The target is pyrimidine/purine nucleoside phosphorylase from Photobacterium profundum.

Target sequence: MLNVNEYFEGQVKSIGFEAQGDRTSVGVMAAGEYTFGTAAPERMTVVKGSMDVKRPGHVEWETFNAGDDFEVPGDSSFEVKITSSTAYLCDYL

Starting antibody Fv, numbered sequentially along each chain: VH: EVQLVQSGAEVKKPGESLKISCKGSGYDFEKSSIGWVRQMPGKGLEWMGIILPEYSDIRYSPSFQGQVTISADKSITTAYLQWSSLKASDTAMYYCARFYVTRKNLESHWGQGTLVTVSS VL: DIVMTQTPLSSPVTLGQPASISCRSSQSLLYRGFYNALYWLQQRPGQPPRLLIYEASRRASGVPDRFSGSGAGTDFTLKISRVEAEDVGVYYCMQYVDLPFTFGGGTKVEIK

Predicted complex (target, then binder):
């Protein structure tokens, strides 16, 4: 059974699934600014649109465009700025 | 074998500084976060903060922000908890702890604890 | 901060009888729709804490099957099906879904 995850009063929505022991989410972020806690390490892939991201260990904001990926550590958090609706895939590591 | 080995017990007076340590071995120290936990005599556990050594990403509980300093030295695989001026209320047991997520398992390791006694 | 509330504060139990410990959180602990990010820890007298349960319901390696965790969202339970003398100690829940991580107040299990 597929369930929709909602964050930030519906501004970010995703659907998670498991395949072959791997956990993955596919989602969309509306324009806005968000902070996500990470209970586990994640690899984010931008599918359509772009993200400005501030990650642990990085002083500067970084821009990731469609086709780019980046990793974030567990037991931490990262910040995201979205200018227009952006689709992403998140692999849980 | 993963181990977290903490520095020995301390007896201090109010106003003195202190730096206690937690040495990790048996894993990739800089890739794994270490947290610090306080337990006051007869009381429960309190999460103080956490460090990811690779980037010195340090996060504190609001109750401990500005009260202690968490740091690490990657070259000797050691995390630290530090006070610039101890108070009697800092008398407690202090633990370091590691929780490591793998694809198949979660690993958990705790140091043996460091008893800090602050009295005049 | 996510507030974790444990009940009871003390659970005196006859050897061989069950014990049940409740933990409630002020916010959902559901991480990304996959699992509830909750640890159960055991602290025996004079010892550091030890992980019993992670993801609210999964036993850590080497933990006897008399320990089980259940619950979802904001309401969680640790059960000991048959309390043994070695189970005496204080049990804590801890959320790890968001920083800062927070503990429940603890539940003392003791033999009466």
């Amino acid at each position: 059974m597929l369930n929709v995850n909602e964050y930030f009063e519906g501004q970010v929505k995703s659907i998670g699934f498991e395949a072959q022991g791997d956990r993955t989410s596919v989602g969309v972020m509306a324009a806005g600014e968000y902070t996500f806690g990470t209970a586990a390490p994640e690899r984010m892939t931008v599918v359509k649109g772009s993200m400005d991201v501030k990650r642990p260990g990085h002083v500067e904001w970084e821009t990731f465009n469609a086709g780019d990926d980046f990793e974030v550590p567990g037991d931490s958090s990262f910040e995201v700025k979205i200018t227009s609706s952006t689709a992403y895939l998140c692999d849980y590591l | 074998e993963v181990q977290l080995v903490q520095s020995g017990a301390e007896v201090k007076k109010p106003g003195e500084s202190l730096k206690i340590s937690c040495k990790g071995s048996g894993y990739d120290f800089e890739k794994s976060s270490i947290g610090w936990v306080r337990q006051m005599p007869g009381k429960g556990l309190e999460w103080m903060g956490i460090i990811l050594p690779e980037y010195s990403d340090i996060r504190y509980s609001p109750s401990f922000q500005g009260q202690v300093t968490i740091s690490a030295d990657k070259s000797i695989t050691t995390a630290y908890l530090q006070w610039s001026s101890l108070k009697a209320s800092d008398t407690a047991m202090y633990y370091c702890a590691r929780f490591y997520v793998t694809r198949k398992n979660l690993e958990s390791h705790w140091g043996q604890g460091t008893l800090v006694t602050v009295s005049s | 901060d996510i507030v974790m509330t444990q009940t009871p504060l003390s659970s005196p139990v006859t050897l061989g009888q069950p014990a049940s410990i409740s933990c409630r959180s002020s916010q959902s602990l559901l991480y990304r729709g996959f699992y509830n990010a909750l640890y159960w820890l055991q602290q025996r007298p004079g010892q550091p804490p030890r992980l019993l349960i992670y993801e609210a319901s999964r036993r850590a390696s080497g933990v006897p099957d008399r320990f089980s965790g259940s619950g979802a969202g904001t309401d969680f339970t640790l059960k000991i099906s048959r309390v043994e003398a070695e189970d005496v100690g204080v049990y804590y829940c801890m959320q790890y879904v968001d920083l800062p991580f927070t503990f429940g107040g603890g539940t003392k299990v003791e033999i009466k």

All structures and binding outcomes here are computed predictions, not measurements.

## Candidate 1

Do light-chain threonine in place of Arg32, phenylalanine in place of Tyr35 and aspartate in place of Arg58 make the association less stable?

Result: Yes, predicted stability falls. Position 32 loses its salt bridge to target Glu42 and its hydrogen bond to the Gly37 backbone, a plausible cause. The ring at 35 shifts from target Arg23 to Ala39.

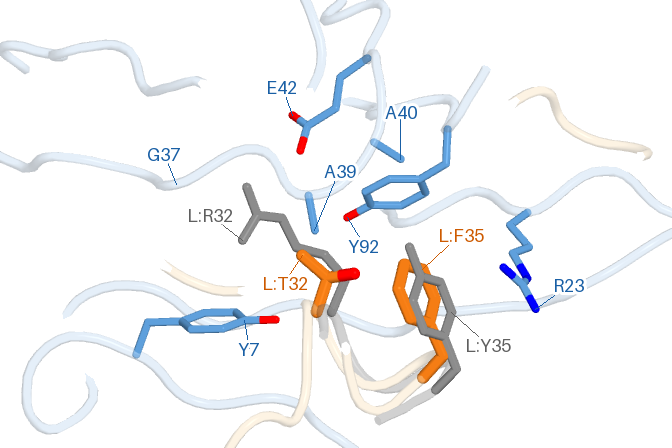
Light-chain Thr32 and Phe35 near target Arg23, Ala39 and Glu42, with old side chains gray, new ones orange and target residues blue. Here and below, any dashes link polar atoms that lie close in one sampled model; the text counts only contacts that most of the models share.

## Candidate 2

Do glutamate in place of heavy-chain Arg103 and isoleucine in place of light-chain Arg58 improve binding?

Result: No, the prediction is roughly neutral. Position 103 gives up a salt bridge to target Asp22, while position 58 no longer holds a positive charge near target Arg23. The effects may cancel.

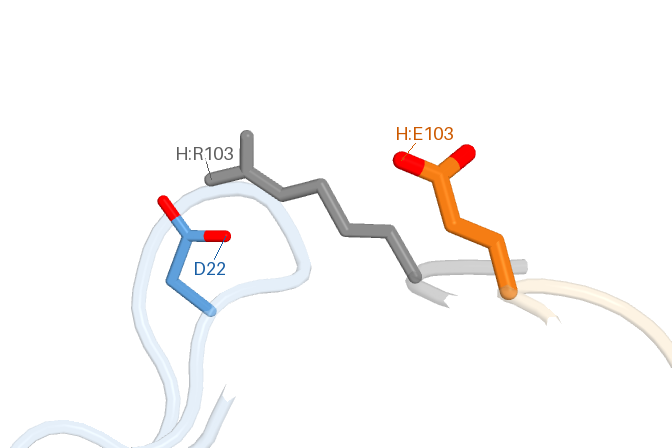
Glutamate in place of heavy-chain Arg103, with target Asp22.

## Candidate 3

Do light-chain threonine in place of Phe34 and lysine in place of Phe101 enhance binding?

Result: No, predicted binding drops sharply. Phe34 lies against target Gly16, Phe17, Glu18, Arg23 and Tyr92, whereas the smaller threonine reaches only Tyr92. Lys101 only grazes target Asp75, despite its opposite charge.

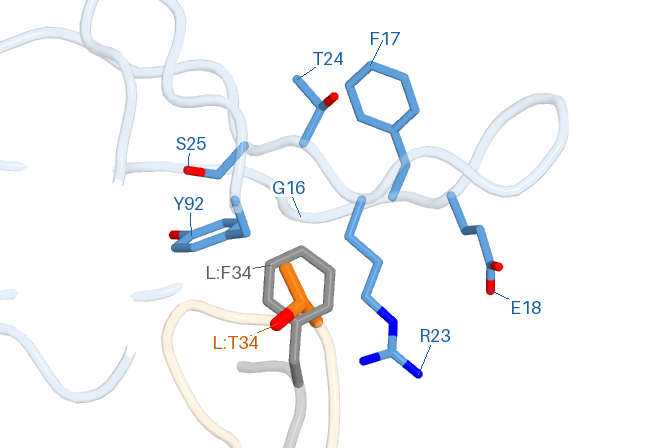
Threonine in place of light-chain Phe34, with target Phe17, Arg23 and Tyr92.

## Candidate 4

How does binding respond to tyrosine in place of heavy-chain Ile50, with light-chain leucine in place of Arg32 and aspartate in place of Phe34?

Result: Predicted binding is greatly reduced. The mutations remove the Phe34 ring and the charge that pairs with target Glu42, and add bulk beside target Asp75. No reliable bound structure emerges, so new contacts are unknown.

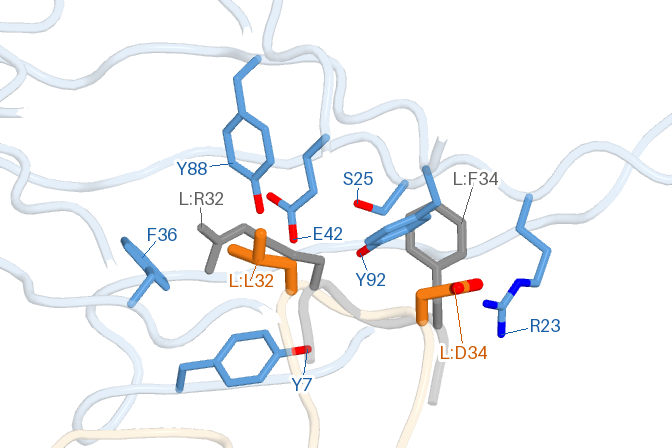
Light-chain Leu32 and Asp34 with target Arg23, Glu42 and Tyr92, the old binder overlaid on the new pose.

## Candidate 5

True or false: threonine in place of heavy-chain Tyr55 and arginine in place of light-chain Phe101 would boost affinity.

Result: False; predicted affinity goes down. Arg101 gains a salt bridge to target Asp75 and a hydrogen bond to the Thr38 backbone, but Thr55 scarcely reaches target Pro56 and Gly57. Lost aromatic packing may outweigh these polar gains.

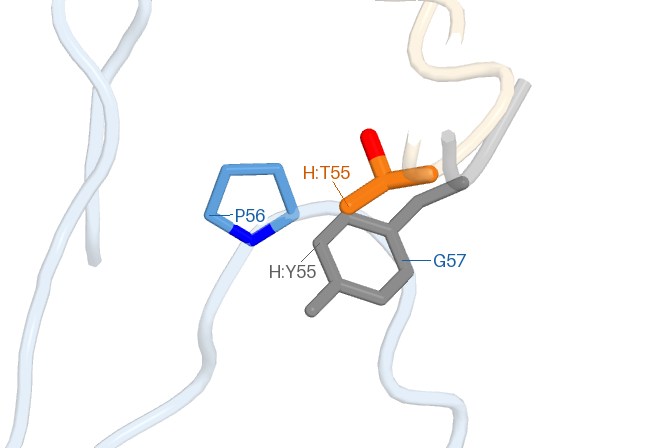
Threonine in place of heavy-chain Tyr55, with target Pro56 and Gly57.

## Candidate 6

Do aspartate in place of heavy-chain Tyr55 and glutamine in place of light-chain Asp98 destabilise the association?

Result: Probably, according to the prediction. Asp55 keeps contact with target Gly57 but loses Pro56, and heavy-chain Arg103 loses its salt bridge to target Asp22. Position 98 hardly engages the target either way.

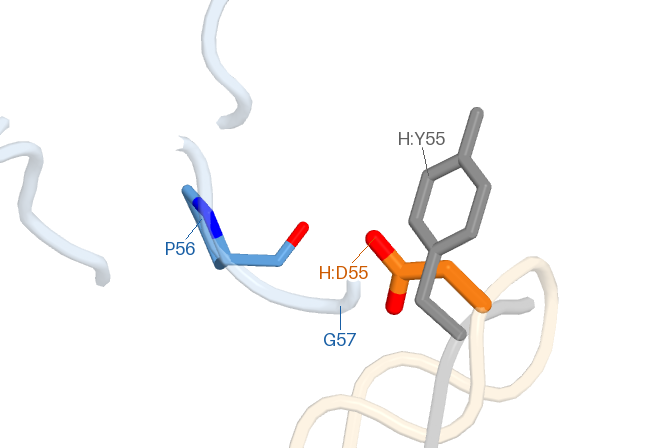
Aspartate in place of heavy-chain Tyr55, with target Pro56 and Gly57.

## Candidate 7

Do threonine in place of heavy-chain Ser33 and histidine in place of light-chain Phe101 improve binding?

Result: No, modelled binding is about the same. Thr33 settles against target Asp75 as His101 draws away from it, so one contact may substitute for the other.

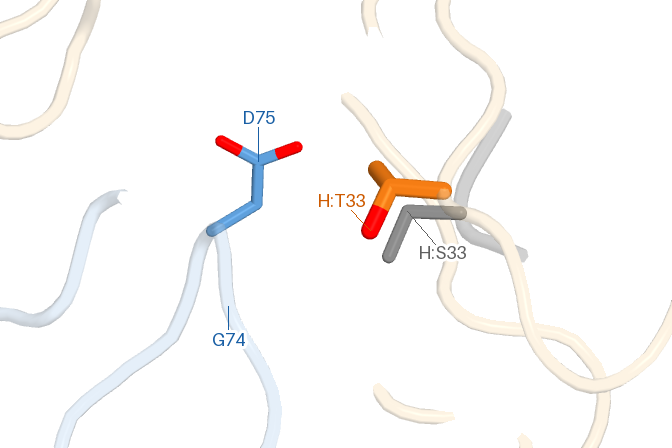
Threonine in place of heavy-chain Ser33, with target Gly74 and Asp75.

## Candidate 8

Does histidine in place of heavy-chain Tyr55, with light-chain glutamine in place of Glu55 and serine in place of Asp98, enhance binding?

Result: No, predicted binding is essentially unaltered. His55 retains target Gly57 but not Pro56, and Gln55 gives up the salt bridge to target Arg23. The contacts do not readily explain why these losses are tolerated.

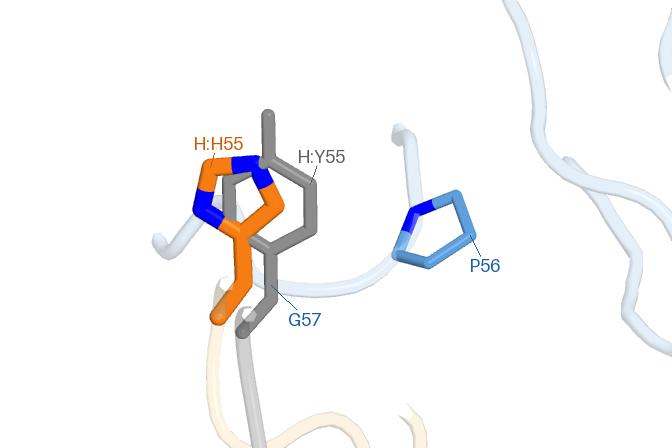
Histidine in place of heavy-chain Tyr55, with target Pro56 and Gly57.

## Candidate 9

What happens to binding with arginine in place of heavy-chain Ile50 and histidines in place of light-chain Gly33 and Phe34?

Result: Predicted binding is far weaker. Ile50 had rested against target Asp75 and Gly33 had brushed target Asn5, but the new complex is too uncertain to interpret. Crowding at either site, or a more polar ring at 34, could be responsible.

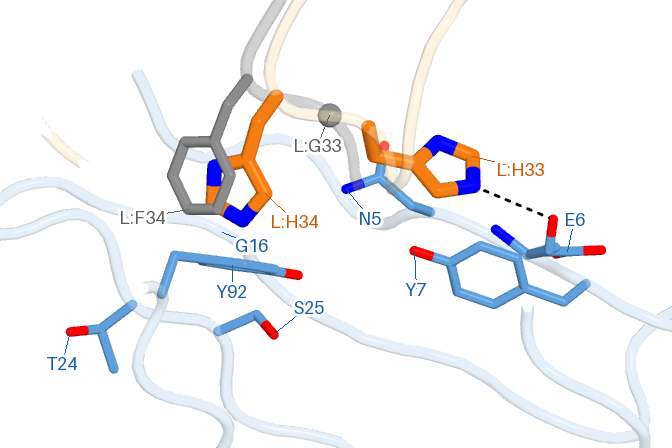
Light-chain His33 and His34, with target Asn5, Gly16 and Tyr92.

## Candidate 10

True or false: glutamine in place of heavy-chain Tyr55 and serine in place of light-chain Phe34 would raise affinity.

Result: False; predicted affinity falls steeply, and the binder cannot be placed with confidence. Losing the rings that cover target Pro56 and the patch around Phe17 probably removes too much packing.

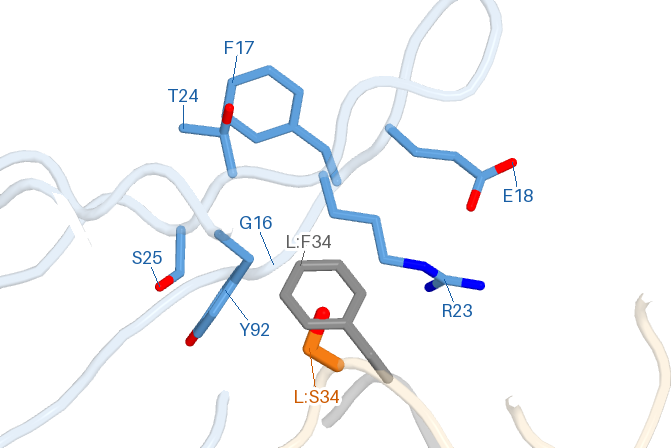
Serine in place of light-chain Phe34, with target Phe17, Arg23 and Tyr92.

## Candidate 11

Do heavy-chain tyrosine in place of Asp57 and aspartate in place of Arg103 make the association less stable?

Result: No, it is predicted to become more stable, and this candidate replaces the starting design as the running best. Tyr57 keeps target Pro56, lies against Ser76 and hydrogen-bonds to Ser77 instead of Ser76. Asp103 forms a salt bridge with target Arg23, contacts Tyr92 and pairs backbone to backbone with Leu93, while heavy-chain Lys104 takes over target Asp22. Either mutation could drive the gain.

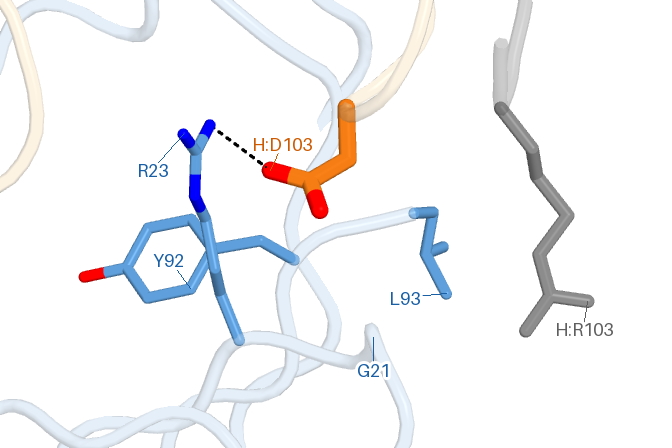
Aspartate in place of heavy-chain Arg103, with target Arg23, Tyr92 and Leu93, the old binder overlaid on the new pose.

## Candidate 12

Does serine in place of heavy-chain Phe99, with light-chain isoleucine in place of Val97 and glutamate in place of Asp98, improve binding?

Result: Yes, predicted binding improves slightly, and all three mutations join the running best. None of these residues does more than brush the target. Light-chain Tyr31 gains packing against target Ala40, but heavy-chain Asp103 loses its salt bridge, so the contacts offer no clear explanation.

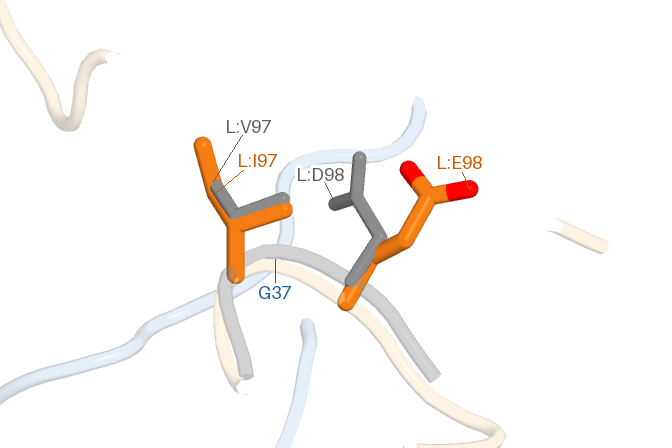
Light-chain isoleucine in place of Val97 and glutamate in place of Asp98, with target Gly37.

## Candidate 13

Do light-chain isoleucine in place of Arg58 and histidine in place of Phe101 enhance binding?

Result: No, computed binding stays about level, and neither is kept. Histidine sits against target Asp75 as phenylalanine does, and removing the positive charge near target Arg23 brings no evident benefit.

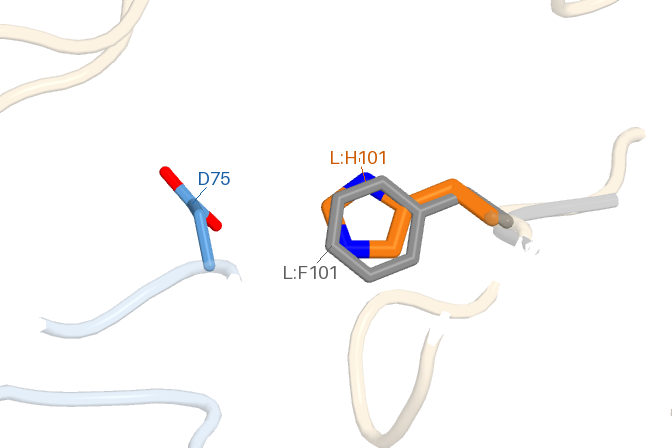
Histidine in place of light-chain Phe101, with target Asp75.

## Candidate 14

What is the binding consequence of aspartate in place of heavy-chain Tyr57 and isoleucine in place of light-chain Arg58?

Result: Predicted binding is reduced. Asp57 trades packing against target Ser76 for a hydrogen bond to it. Since Ile58 also appears in neutral candidates 2 and 13, the lost tyrosine is the likelier cause.

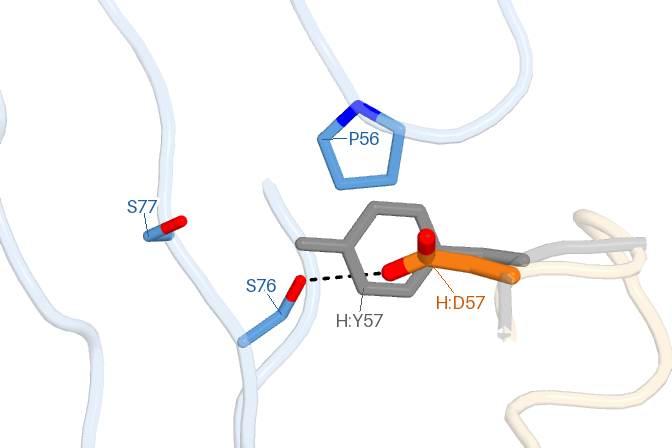
Aspartate in place of heavy-chain Tyr57, with target Pro56, Ser76 and Ser77.

## Candidate 15

True or false: aspartate in place of heavy-chain Tyr55 and valine in place of light-chain Ile97 would boost affinity.

Result: False; predicted affinity drops sharply. Tyr55 spans target Pro56, Gly57 and Pro73, while aspartate reaches only Gly57. Position 97 remains marginal, suggesting that the main cost is losing a ring suited to nonpolar proline surfaces.

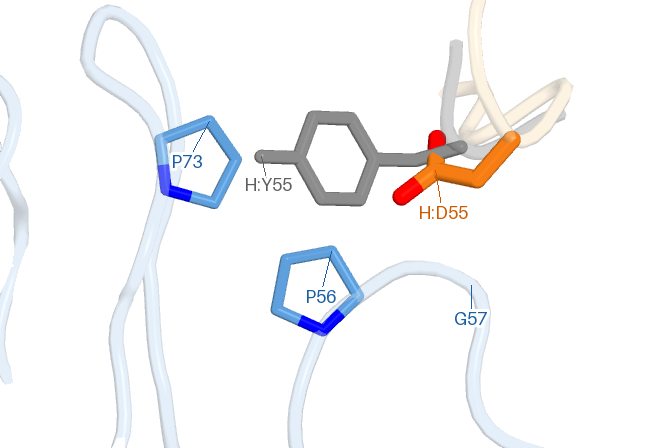
Aspartate in place of heavy-chain Tyr55, with target Pro56, Gly57 and Pro73.

## Candidate 16

Do heavy-chain aspartate in place of Tyr57 and valine in place of Asp103, with histidine in place of light-chain Phe101, destabilise the association?

Result: No, predicted stability is about the same, and the running best stands. Asp103 has no lasting target contact in that design, whereas Val103 nestles against target Arg23, Tyr92 and Leu93 and pairs with the Leu93 backbone. This may offset losing Tyr57.

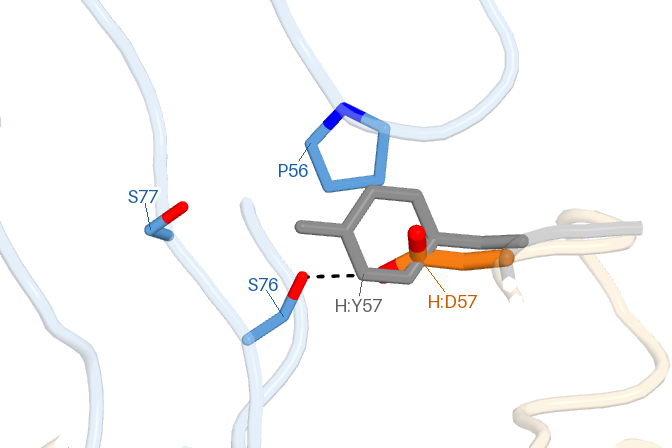
Aspartate in place of heavy-chain Tyr57, with target Pro56, Ser76 and Ser77.

## Candidate 17

Do alanine in place of heavy-chain Leu106 and phenylalanine in place of light-chain Tyr35 improve binding?

Result: Yes, predicted binding improves, and both are kept. The ring at 35 moves from target Arg23 to Ala39, and heavy-chain Asp103 regains contact with target Arg23 and Tyr92. Position 106 stays off the interface, so any effect there is presumably indirect. Neither mutation can be credited alone.

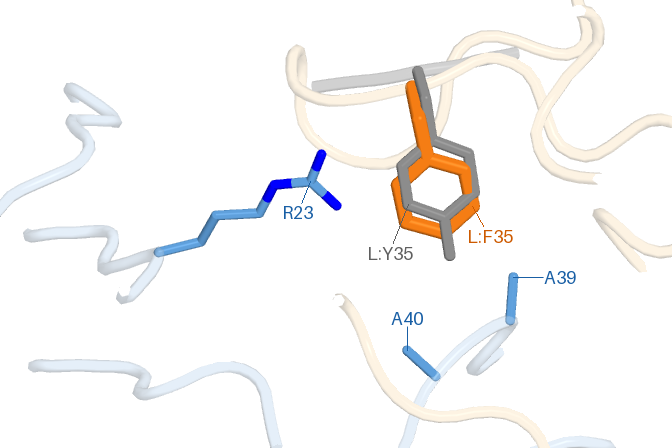
Phenylalanine in place of light-chain Tyr35, with target Arg23, Ala39 and Ala40.

## What the predictions favor

The overall best combines candidates 11, 12 and 17 and is predicted to bind far better than the starting design.

Final sequence: VH: EVQLVQSGAEVKKPGESLKISCKGSGYDFEKSSIGWVRQMPGKGLEWMGIILPEYSYIRYSPSFQGQVTISADKSITTAYLQWSSLKASDTAMYYCARSYVTDKNAESHWGQGTLVTVSS VL: DIVMTQTPLSSPVTLGQPASISCRSSQSLLYRGFFNALYWLQQRPGQPPRLLIYEASRRASGVPDRFSGSGAGTDFTLKISRVEAEDVGVYYCMQYIELPFTFGGGTKVEIK

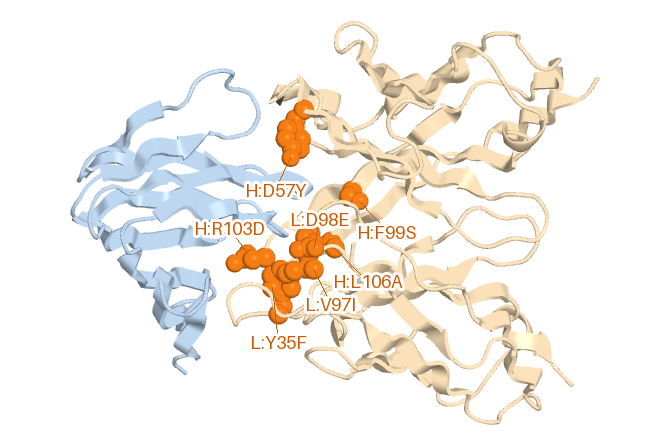
The final complex, target pale blue and binder pale orange, with side chains that differ from the start as orange spheres.

In the light chain, the predictions favor keeping Phe34 against target Gly16 to Glu18, Arg23 and Tyr92, with Tyr31 and a positive Arg32 engaging target Glu42. Every candidate replacing Phe34 fares far worse, though always alongside other mutations. Phenylalanine fits at 35 when Arg32 is retained. Position 101, beside target Asp75, accepts phenylalanine or histidine.

In the heavy chain, they favor a ring at 55 against the target's prolines, with histidine apparently tolerated, and tyrosine at 57 beside target Ser76 and Ser77. Aspartate or valine at 103 can pair with the backbone of target Leu93, so fit may matter more there than charge. Lys104 supplies the positive partner for target Asp22.

The predictions argue against small or polar residues at light-chain 34, losing arginine at light-chain 32, lysine or arginine at light-chain 101, and nonaromatic residues at heavy-chain 55. On this target, a new salt bridge does not appear to make up for lost aromatic packing.